The target was a MULE transposase domain-containing protein from aphids (Aphidinae), and the sequence used may be a single domain of it.

Target sequence: MEVRAEQALRAIRYVRRRSSPPIPENLRAMGDITLSPTWQNRLMHCTDDVEAPFFNGNLEFIENGQITFGGLIFSNLQFLQRFAPYVYQSRVLAVDGTFGVIPRAPGDAQQLVTIHVVLDNISVPVVYALLNRRTENIYMRLWQFLRNDFPQGILNWENINIVADFETALRNAVQRVIPECRLVGCWFHFSQVCLLI

Starting nanobody (VHH): QVQLVESGGGLVQPGGSLRLSCVDSRSISKYLNMNWYRQAPGKERELVAALNIFGITKYADSVKGRFTISRDNAKNTVYLQMRDLKPEDTAVYYCNLKRGGGVIDDPWGQGTQVTVSS

This is the structural model for those sequences.
């Protein structure tokens, strides 16, 4: 079963359409709305009408001694809980990035990053991240979230292979947070590298 | 700003029991992680018990078998049941209810004092 970036974008649309609030001016404002008690209570009352709602939260990091907002994280934890024994068998985490204009996202969104598990040629999204920057620090926080804060029992870090683009900031972040991993570049022009999985 | 309110602390004799409560004014039970920490005078804050969204628990070795973390979603409350208390359990106890996953500085409550002495 395949979970797509569309679910993160669907959560964004749902917030805008169901509540009639002003369109959020930035990712931080959007996060404040989706985490509010009022909005969370509405999501609980709407469970029968839609696919299960996402987990959502802020991604923050320390910069010059201050907490800085870097984006939003989403995950379909209910789906992952059901399939955790299957997902846990995978030794491959893959990272996809979508840059440029992200439809229906606040204007400060710079990219949508998807981290997914690959097993039996099936890609299972674990988290989606809407980021307002492309720096090593924000990528480190994303990986720290997955390693340290994500519910245990879904991801197996033993002998993990991480397949990522050759963007320097992303590579550095992976190596700093998960130094024991095998970092594998995805050469879509040279598919033999991806076959090492 | 979000406020976590811990309660249930107090003075107790060794071998006694207390149940701590943590209530979040936002009142929604979708937390990734629900944690109890403690901090004794002059010491760093340490994790005592954790409960994740899947119901998996984890305890510090020093409290395993004596403390139990649980939740009551209807009351939006997380509990720490403490039994067979020892003087080394004396500390301020803080709850931490983590909703946003990646938030570094999620607000802490003021804590509740537990003092174990004869």
């Amino acid at each position: 079963m395949e979970v797509r970036a569309e679910q993160a974008l669907r959560a964004i649309r749902y917030v805008r359409r169901r509540s009639s609030p002003p369109i959020p001016e930035n990712l931080r404002a959007m996060g404040d709305i989706t985490l509010s008690p009022t909005w969370q209570n509405r999501l609980m009352h709407c469970t029968d009408d839609v696919e299960a709602p996402f987990f959502n939260g802020n991604l923050e990091f320390i910069e010059n001694g201050q907490i800085t907002f870097g984006g939003l994280i989403f995950s379909n934890l209910q789906f992952l809980q059901r399939f955790a024994p299957y997902v846990y068998q995978s030794r491959v985490l893959a990272v996809d990035g979508t840059f440029g204009v992200i439809p229906r996202a606040p204007g400060d969104a710079q990219q949508l990053v998807t981290i997914h598990v690959v097993l039996d040629n099936i890609s299972v999204p674990v988290v989606y991240a809407l980021l307002n920057r492309r720096t090593e620090n924000i990528y480190m926080r994303l990986w720290q979230f997955l390693r340290n804060d994500f519910p245990q029992g879904i991801l197996n870090w033993e002998n993990i292979n991480i397949v990522a683009d050759f963007e320097t900031a992303l590579r550095n972040a992976v190596q700093r947070v998960i130094p024991e991993c095998r970092l594998v570049g995805c050469w879509f022009h040279f598919s033999q590298v991806c076959l090492l999985i | 700003q979000v406020q976590l309110v811990e309660s249930g602390g107090g003075l107790v004799q060794p071998g006694g029991s207390l149940r701590l409560s943590c209530v979040d004014s936002r009142s929604i039970s979708k937390y990734l992680n629900m944690n109890w920490y403690r901090q004794a005078p002059g010491k760093e804050r340490e994790l005592v018990a954790a409960l994740n969204i899947f119901g998996i628990t984890k305890y510090a070795d020093s409290v395993k078998g004596r403390f139990t973390i649980s939740r009551d979603n209807a009351k939006n409350t997380v509990y720490l049941q403490m039994r067979d208390l020892k003087p080394e359990d004396t500390a301020v106890y803080y709850c931490n209810l983590k909703r946003g996953g990646g938030v570094i500085d999620d607000p802490w409550g003021q804590g509740t004092q537990v003092t174990v002495s004869s």

The site on the target comprised a strand region from Phe55 to Ile62, helical residues including Leu77, Gln81, Arg141, Phe145 and Asp149, and a loop from Phe150 to Ile154. Residues were numbered sequentially along each chain, not by an antibody scheme, and all mutations were in the binder. Nothing was measured in a lab: every structure and every effect came from computational prediction.

## Mutant 1: Ile104Gly

Ile104, in CDR3, lay against target Glu60, Phe61 and Ile62. Removing its side chain was predicted to be tolerated, although the mutant could not be placed reliably on the target. That packing may have contributed little. The starting nanobody remained the best design so far.

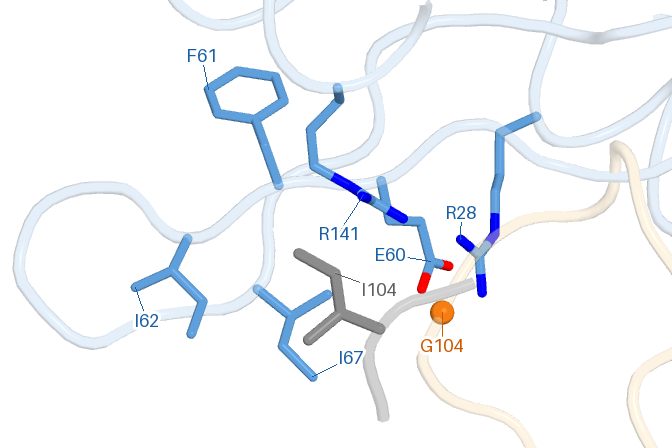
Ile104Gly on the earlier pose near target Glu60, Phe61 and Ile62, with the old side chain gray, the new one orange and target residues blue. Here and below, any dashes link polar atoms that lie close in one sampled model; the text counts only contacts that most of the models share.

## Mutant 2: Leu32Tyr and Ile104Arg

Leu32, in CDR1, touched target Phe55, Phe145 and Pro151, while Ile104 met the strand. The pair was predicted to be damaging, and no dependable pose emerged. Tyrosine may have fitted the hydrophobic patch poorly, but the arginine could also have been responsible.

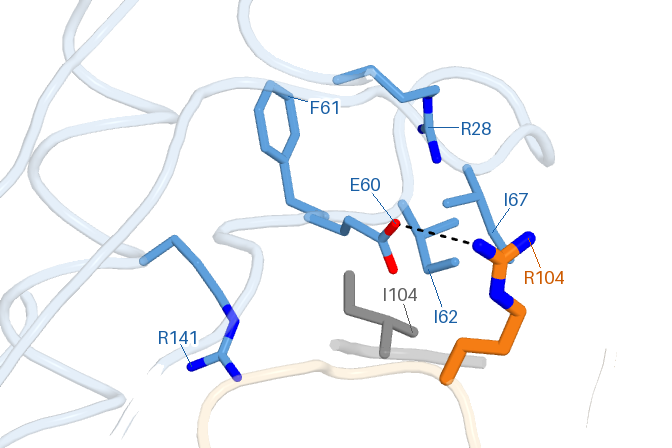
Ile104Arg near target Glu60, Phe61, Ile62 and Arg141.

## Mutant 3: Lys58Ile and Asp106Asn

Neither Lys58 in CDR2 nor Asp106 in CDR3 had a stable target contact. Replacing both was predicted to be advantageous, and this became the best design so far. Ile58 and binder Asn33 now packed against target Gln152, and binder Val103 reached target Phe61. Asn106 made no steady contact yet. Added packing or the removal of charges may have helped, but the two mutations were not separated.

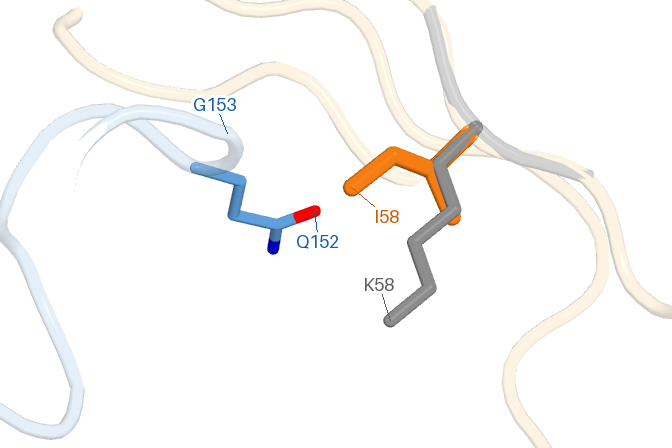
Lys58Ile beside target Gln152 and Gly153, with the old binder laid onto the new pose.

## Mutant 4: Phe54Trp

Phe54, in CDR2, rested on target Leu77, Gln78, Gln81 and Ile154. Tryptophan was predicted to be severely damaging. The binding geometry became uncertain, perhaps because this surface could not accommodate the larger ring system.

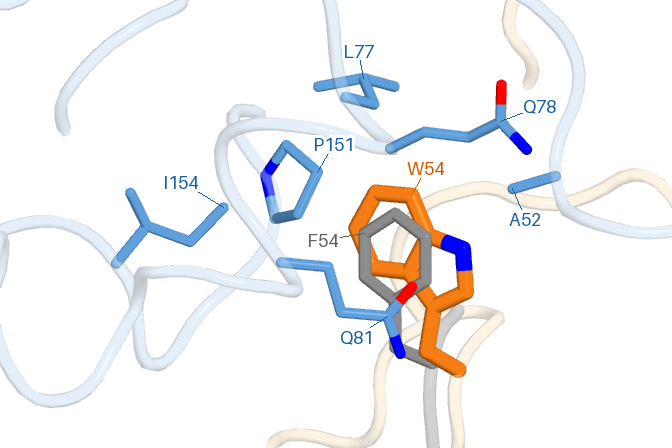
Phe54Trp among target Leu77, Gln78, Gln81 and Ile154.

## Mutant 5: Gly101Ile

Gly101, in CDR3, formed a backbone-to-backbone hydrogen bond with target Glu60. The change was predicted to be damaging and left the complex poorly defined. A β-branched side chain may have disfavored the loop shape needed for that bond.

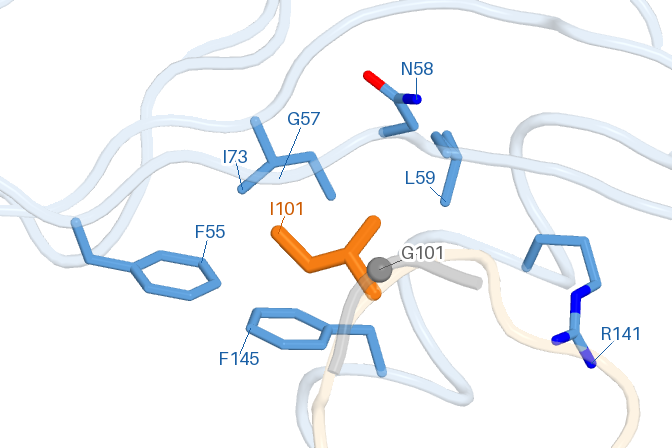
Gly101Ile near target Phe55, Leu59, Ile73 and Phe145.

## Mutant 6: Gly102Glu and Asp105Phe

The backbone of Gly102 hydrogen-bonded to target Arg141, whereas its CDR3 neighbor Asp105 had no lasting contact. Together the mutations were predicted to be highly damaging, with no trustworthy placement. Glutamate might have crowded the strand or repelled target Glu60, though its effect was not isolated.

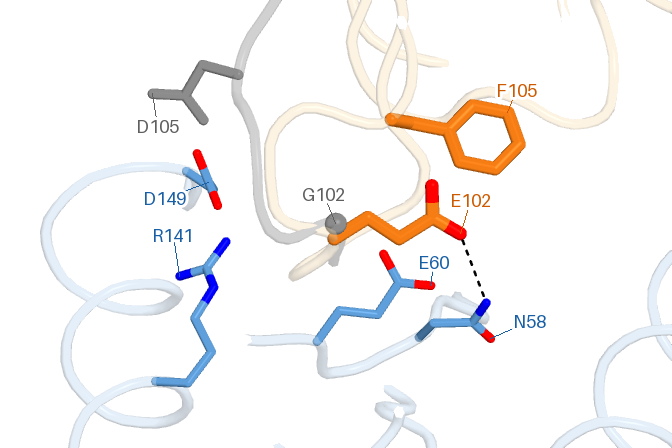
Gly102Glu and Asp105Phe with target Asn58, Glu60, Arg141 and Asp149.

## Mutant 7: Gly101Phe and Asp105Glu

Gly101 paired with the backbone of target Glu60, and Asp105 made no regular contact. This mutant was predicted to be damaging. Phe101 packed on target Phe55, Asn56 and Gly57 and bonded to the backbone of target Asn58, while Glu105 stayed unengaged. Binder Gly102 took over the bond to target Glu60, and binder Val103 gained a backbone bond to target Asn58 but lost target Phe61. Binder Lys98 formed a salt bridge with target Asp149. The ring may have shifted the loop into a less favorable pairing, outweighing the new contacts.

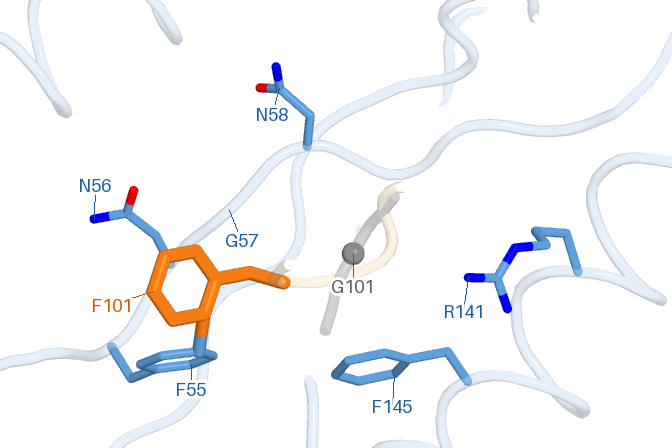
Gly101Phe beside target Phe55, Asn56, Gly57 and Asn58.

## Mutant 8: Gly101Pro

Gly101 again offered only its backbone bond to target Glu60. Proline was predicted to be advantageous and was carried forward. It kept that bond, packed against target Phe55, Gly57, Leu59, Ile73 and Phe145, and took over the hydrogen bond to target Arg141 from binder Gly102. Binder Lys98 gained a salt bridge with target Asp149, and the backbone of binder Val103 bonded to target Glu60. The compact ring probably filled a hydrophobic hollow and stiffened the loop in a way isoleucine and phenylalanine could not.

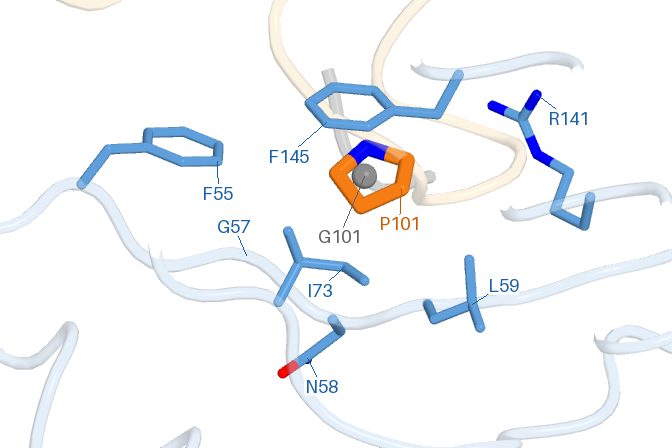
Gly101Pro among target Phe55, Gly57, Leu59, Ile73 and Phe145.

## Mutant 9: Asn33Phe

Asn33, in CDR1, hydrogen-bonded to the backbone of target Asp149, Phe150 and Gln152 and touched target Pro151 and Gln152. Phenylalanine was predicted to be very damaging, and the model settled on no clear pose. The likely cause was losing the amide, since a phenyl ring cannot make those bonds.

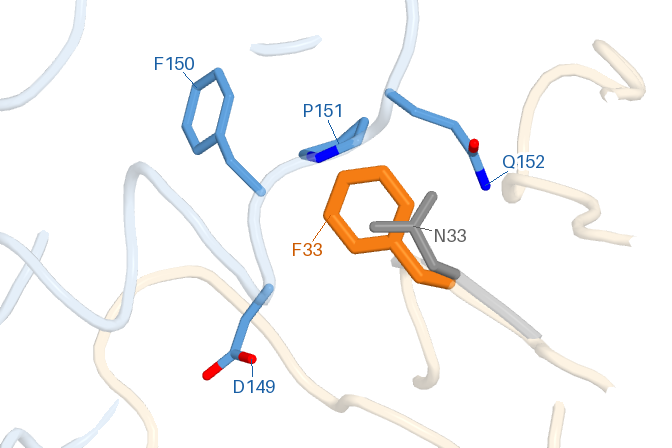
Asn33Phe on the earlier pose beside target Asp149, Phe150, Pro151 and Gln152.

## Mutant 10: Phe54Tyr and Asn106Ser

Phe54 contacted target Leu77, Gln78 and Gln81, and Asn106 by now hydrogen-bonded to target Asp149. Though conservative, the mutations were predicted to be strongly damaging. The pose was unreliable. The added hydroxyl may have crowded the helix, or the shorter serine may have fallen short of the aspartate.

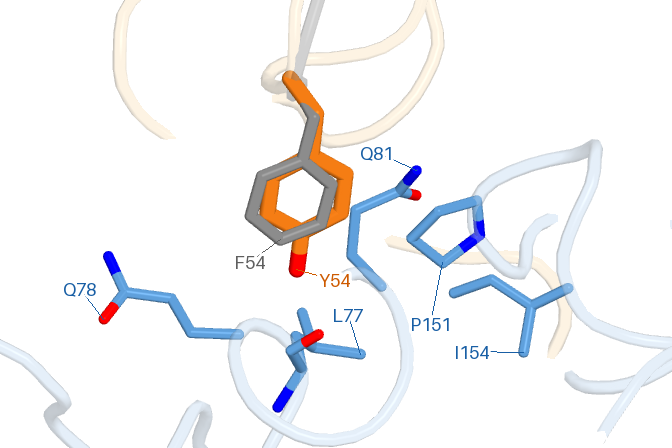
Phe54Tyr on the earlier pose near target Leu77, Gln78 and Gln81.

## Mutant 11: Leu32Glu and Ile56Val

Leu32 sat against target Phe55, Phe145 and Pro151, while Ile56 in CDR2 only grazed target Gln81. The prediction was for a severely damaging effect, without a credible docking position. Burying a carboxylate among hydrophobic rings seemed the likelier cause, though neither mutation was tested alone.

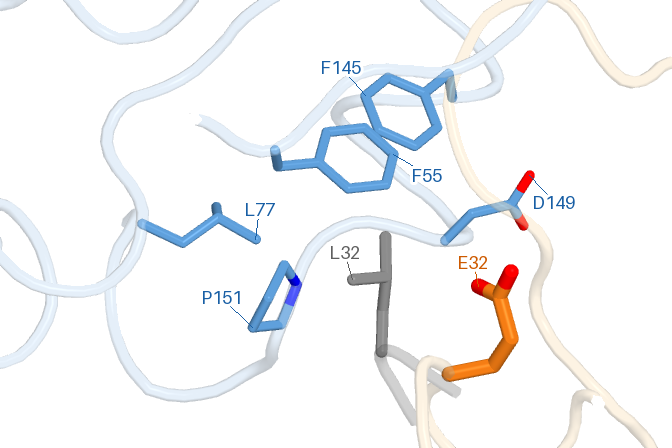
Leu32Glu on the earlier pose near target Phe55, Phe145 and Pro151.

## Mutant 12: Leu32Phe and Ile58Leu

Leu32 occupied the same patch, and Ile58 leaned on target Gln152. Both positions stayed hydrophobic, yet the mutant was predicted to be highly damaging and its placement was uncertain. Shape probably mattered at one or both.

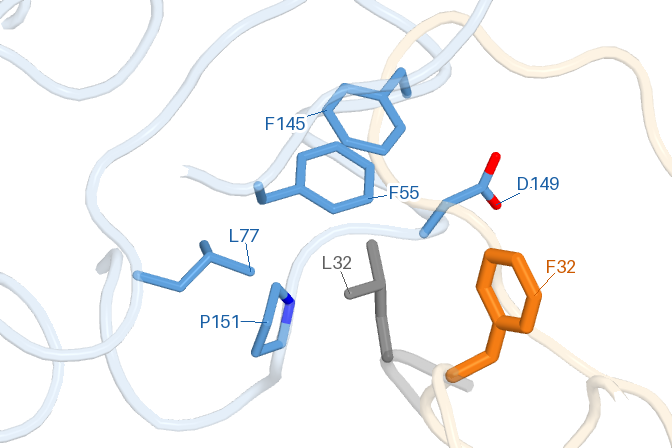
Leu32Phe on the earlier pose near target Phe55, Phe145 and Pro151.

## Mutant 13: Asn33Arg and Ile104Trp

Asn33 held the target backbone at Asp149, Phe150 and Gln152, while Ile104 now only brushed target Glu60 and Ile67. This combination was predicted to be very damaging, yielding no convincing complex. Arginine can donate hydrogen bonds but was perhaps too long to replace asparagine. The tryptophan's share was unknown.

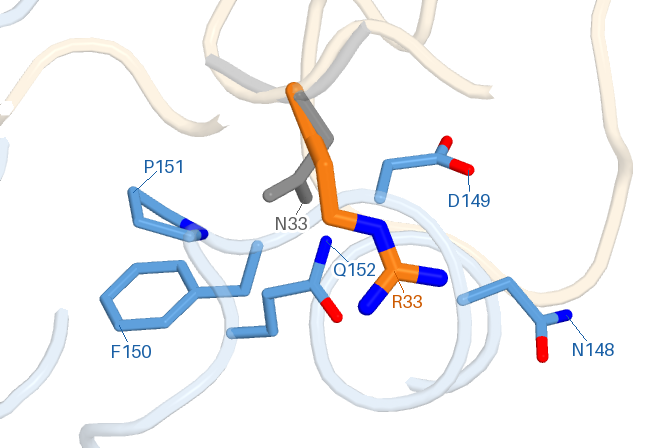
Asn33Arg on the earlier pose beside target Asp149, Phe150, Pro151 and Gln152.

## Mutant 14: Val103Ile and Ile104Tyr

Val103 packed on target Glu60, Phe61, Ile62 and Ile67, with a hydrogen bond from its backbone to that glutamate. Ile104 made only glancing contact with target Glu60 and Ile67. Enlarging both was predicted to be advantageous, giving a new best design so far. Ile103 kept the valine's contacts, and Tyr104 packed against target Ile67. Either or both may have covered this surface more fully.

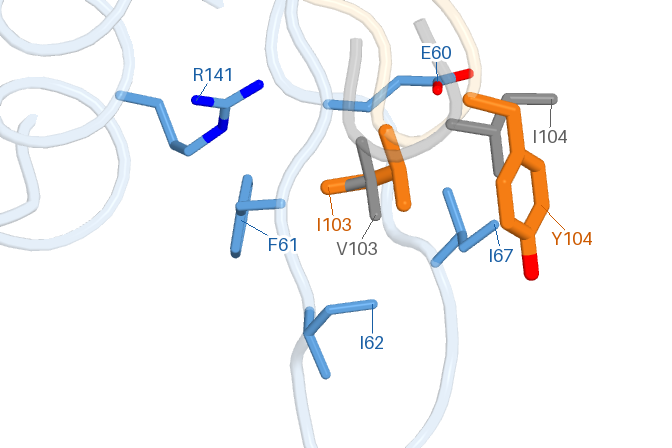
Val103Ile and Ile104Tyr beside target Glu60, Phe61, Ile62 and Ile67.

## Mutant 15: Pro101Ala and Gly102Leu

Pro101 filled its hollow and bonded to target Glu60 and Arg141, while Gly102 paired with the backbone of target Asn58. The mutant was predicted to be strongly damaging. Ala101 retained only target Leu59, Phe145 and Arg141. Leu102 packed on target Asn58 and Glu60 without the backbone bond, and binder Ile103 lost its bond to target Glu60. Together the mutations probably underfilled the hollow and loosened the strand pairing.

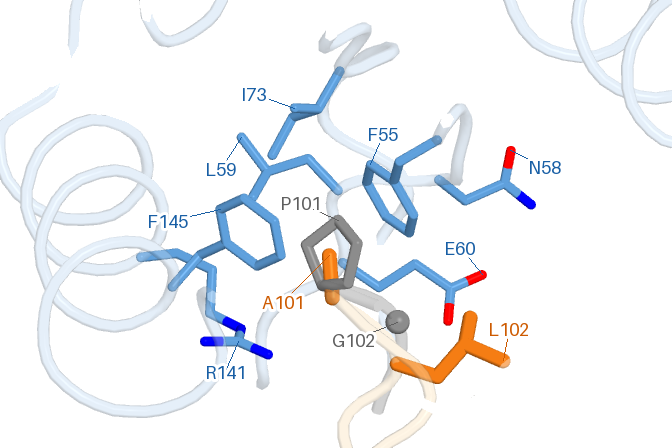
Pro101Ala and Gly102Leu near target Asn58, Leu59, Glu60, Arg141 and Phe145.

## Mutant 16: Leu32Ile and Ala50Asp

Leu32 contacted target Phe55, Phe145 and Pro151, and Ala50 in CDR2 lay just within reach of target Gln152. These changes were predicted to be severely damaging, and no pose could be trusted. Altered branching at position 32 or a charge at the interface edge could each have been the cause.

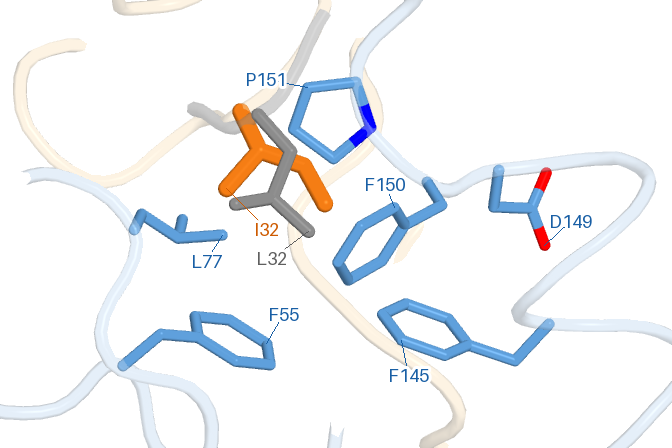
Leu32Ile near target Phe55, Phe145 and Pro151.

## The best design and what the target favored

Mutant 14 was the best overall, carrying Lys58Ile, Gly101Pro, Val103Ile, Ile104Tyr and Asp106Asn. Its modelled interface was confident and far better than the starting one.

Final sequence: QVQLVESGGGLVQPGGSLRLSCVDSRSISKYLNMNWYRQAPGKERELVAALNIFGITIYADSVKGRFTISRDNAKNTVYLQMRDLKPEDTAVYYCNLKRGPGIYDNPWGQGTQVTVSS

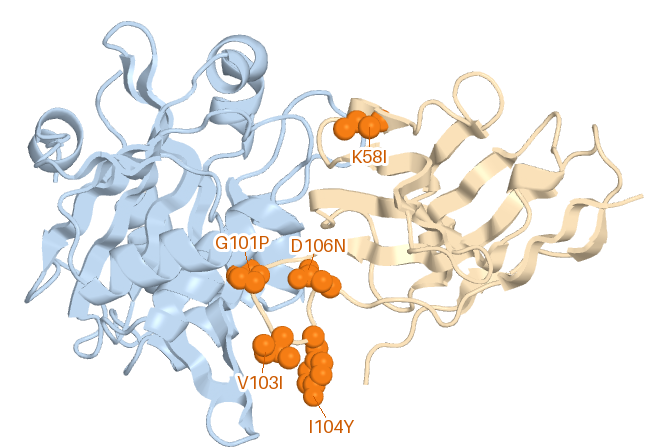
The final complex, with the target pale blue, the binder pale orange and side chains that differ from the start as orange spheres.

Along the target strand, the predictions favored a compact proline at binder position 101, against target Phe55, Leu59, Ile73 and Phe145. Gly102 continued the backbone pairing, and Ile103 and Tyr104 supplied hydrophobic cover around target Ile67.

At the target's 149–152 segment, they favored the small amide of binder Asn33 for backbone hydrogen bonds. Binder Asn35, Asn52 and Ile58 also engaged target Gln152, and binder Lys98 and Asn106 met target Asp149. Binder Leu32, Ile53 and Phe54 provided hydrophobic packing around target Pro151.

The predictions argued against bulky replacements for binder Asn33, larger rings than phenylalanine at 54, and isoleucine or phenylalanine at 101. They also favored keeping binder Leu32 and Gly102, although those were only ever changed alongside another residue.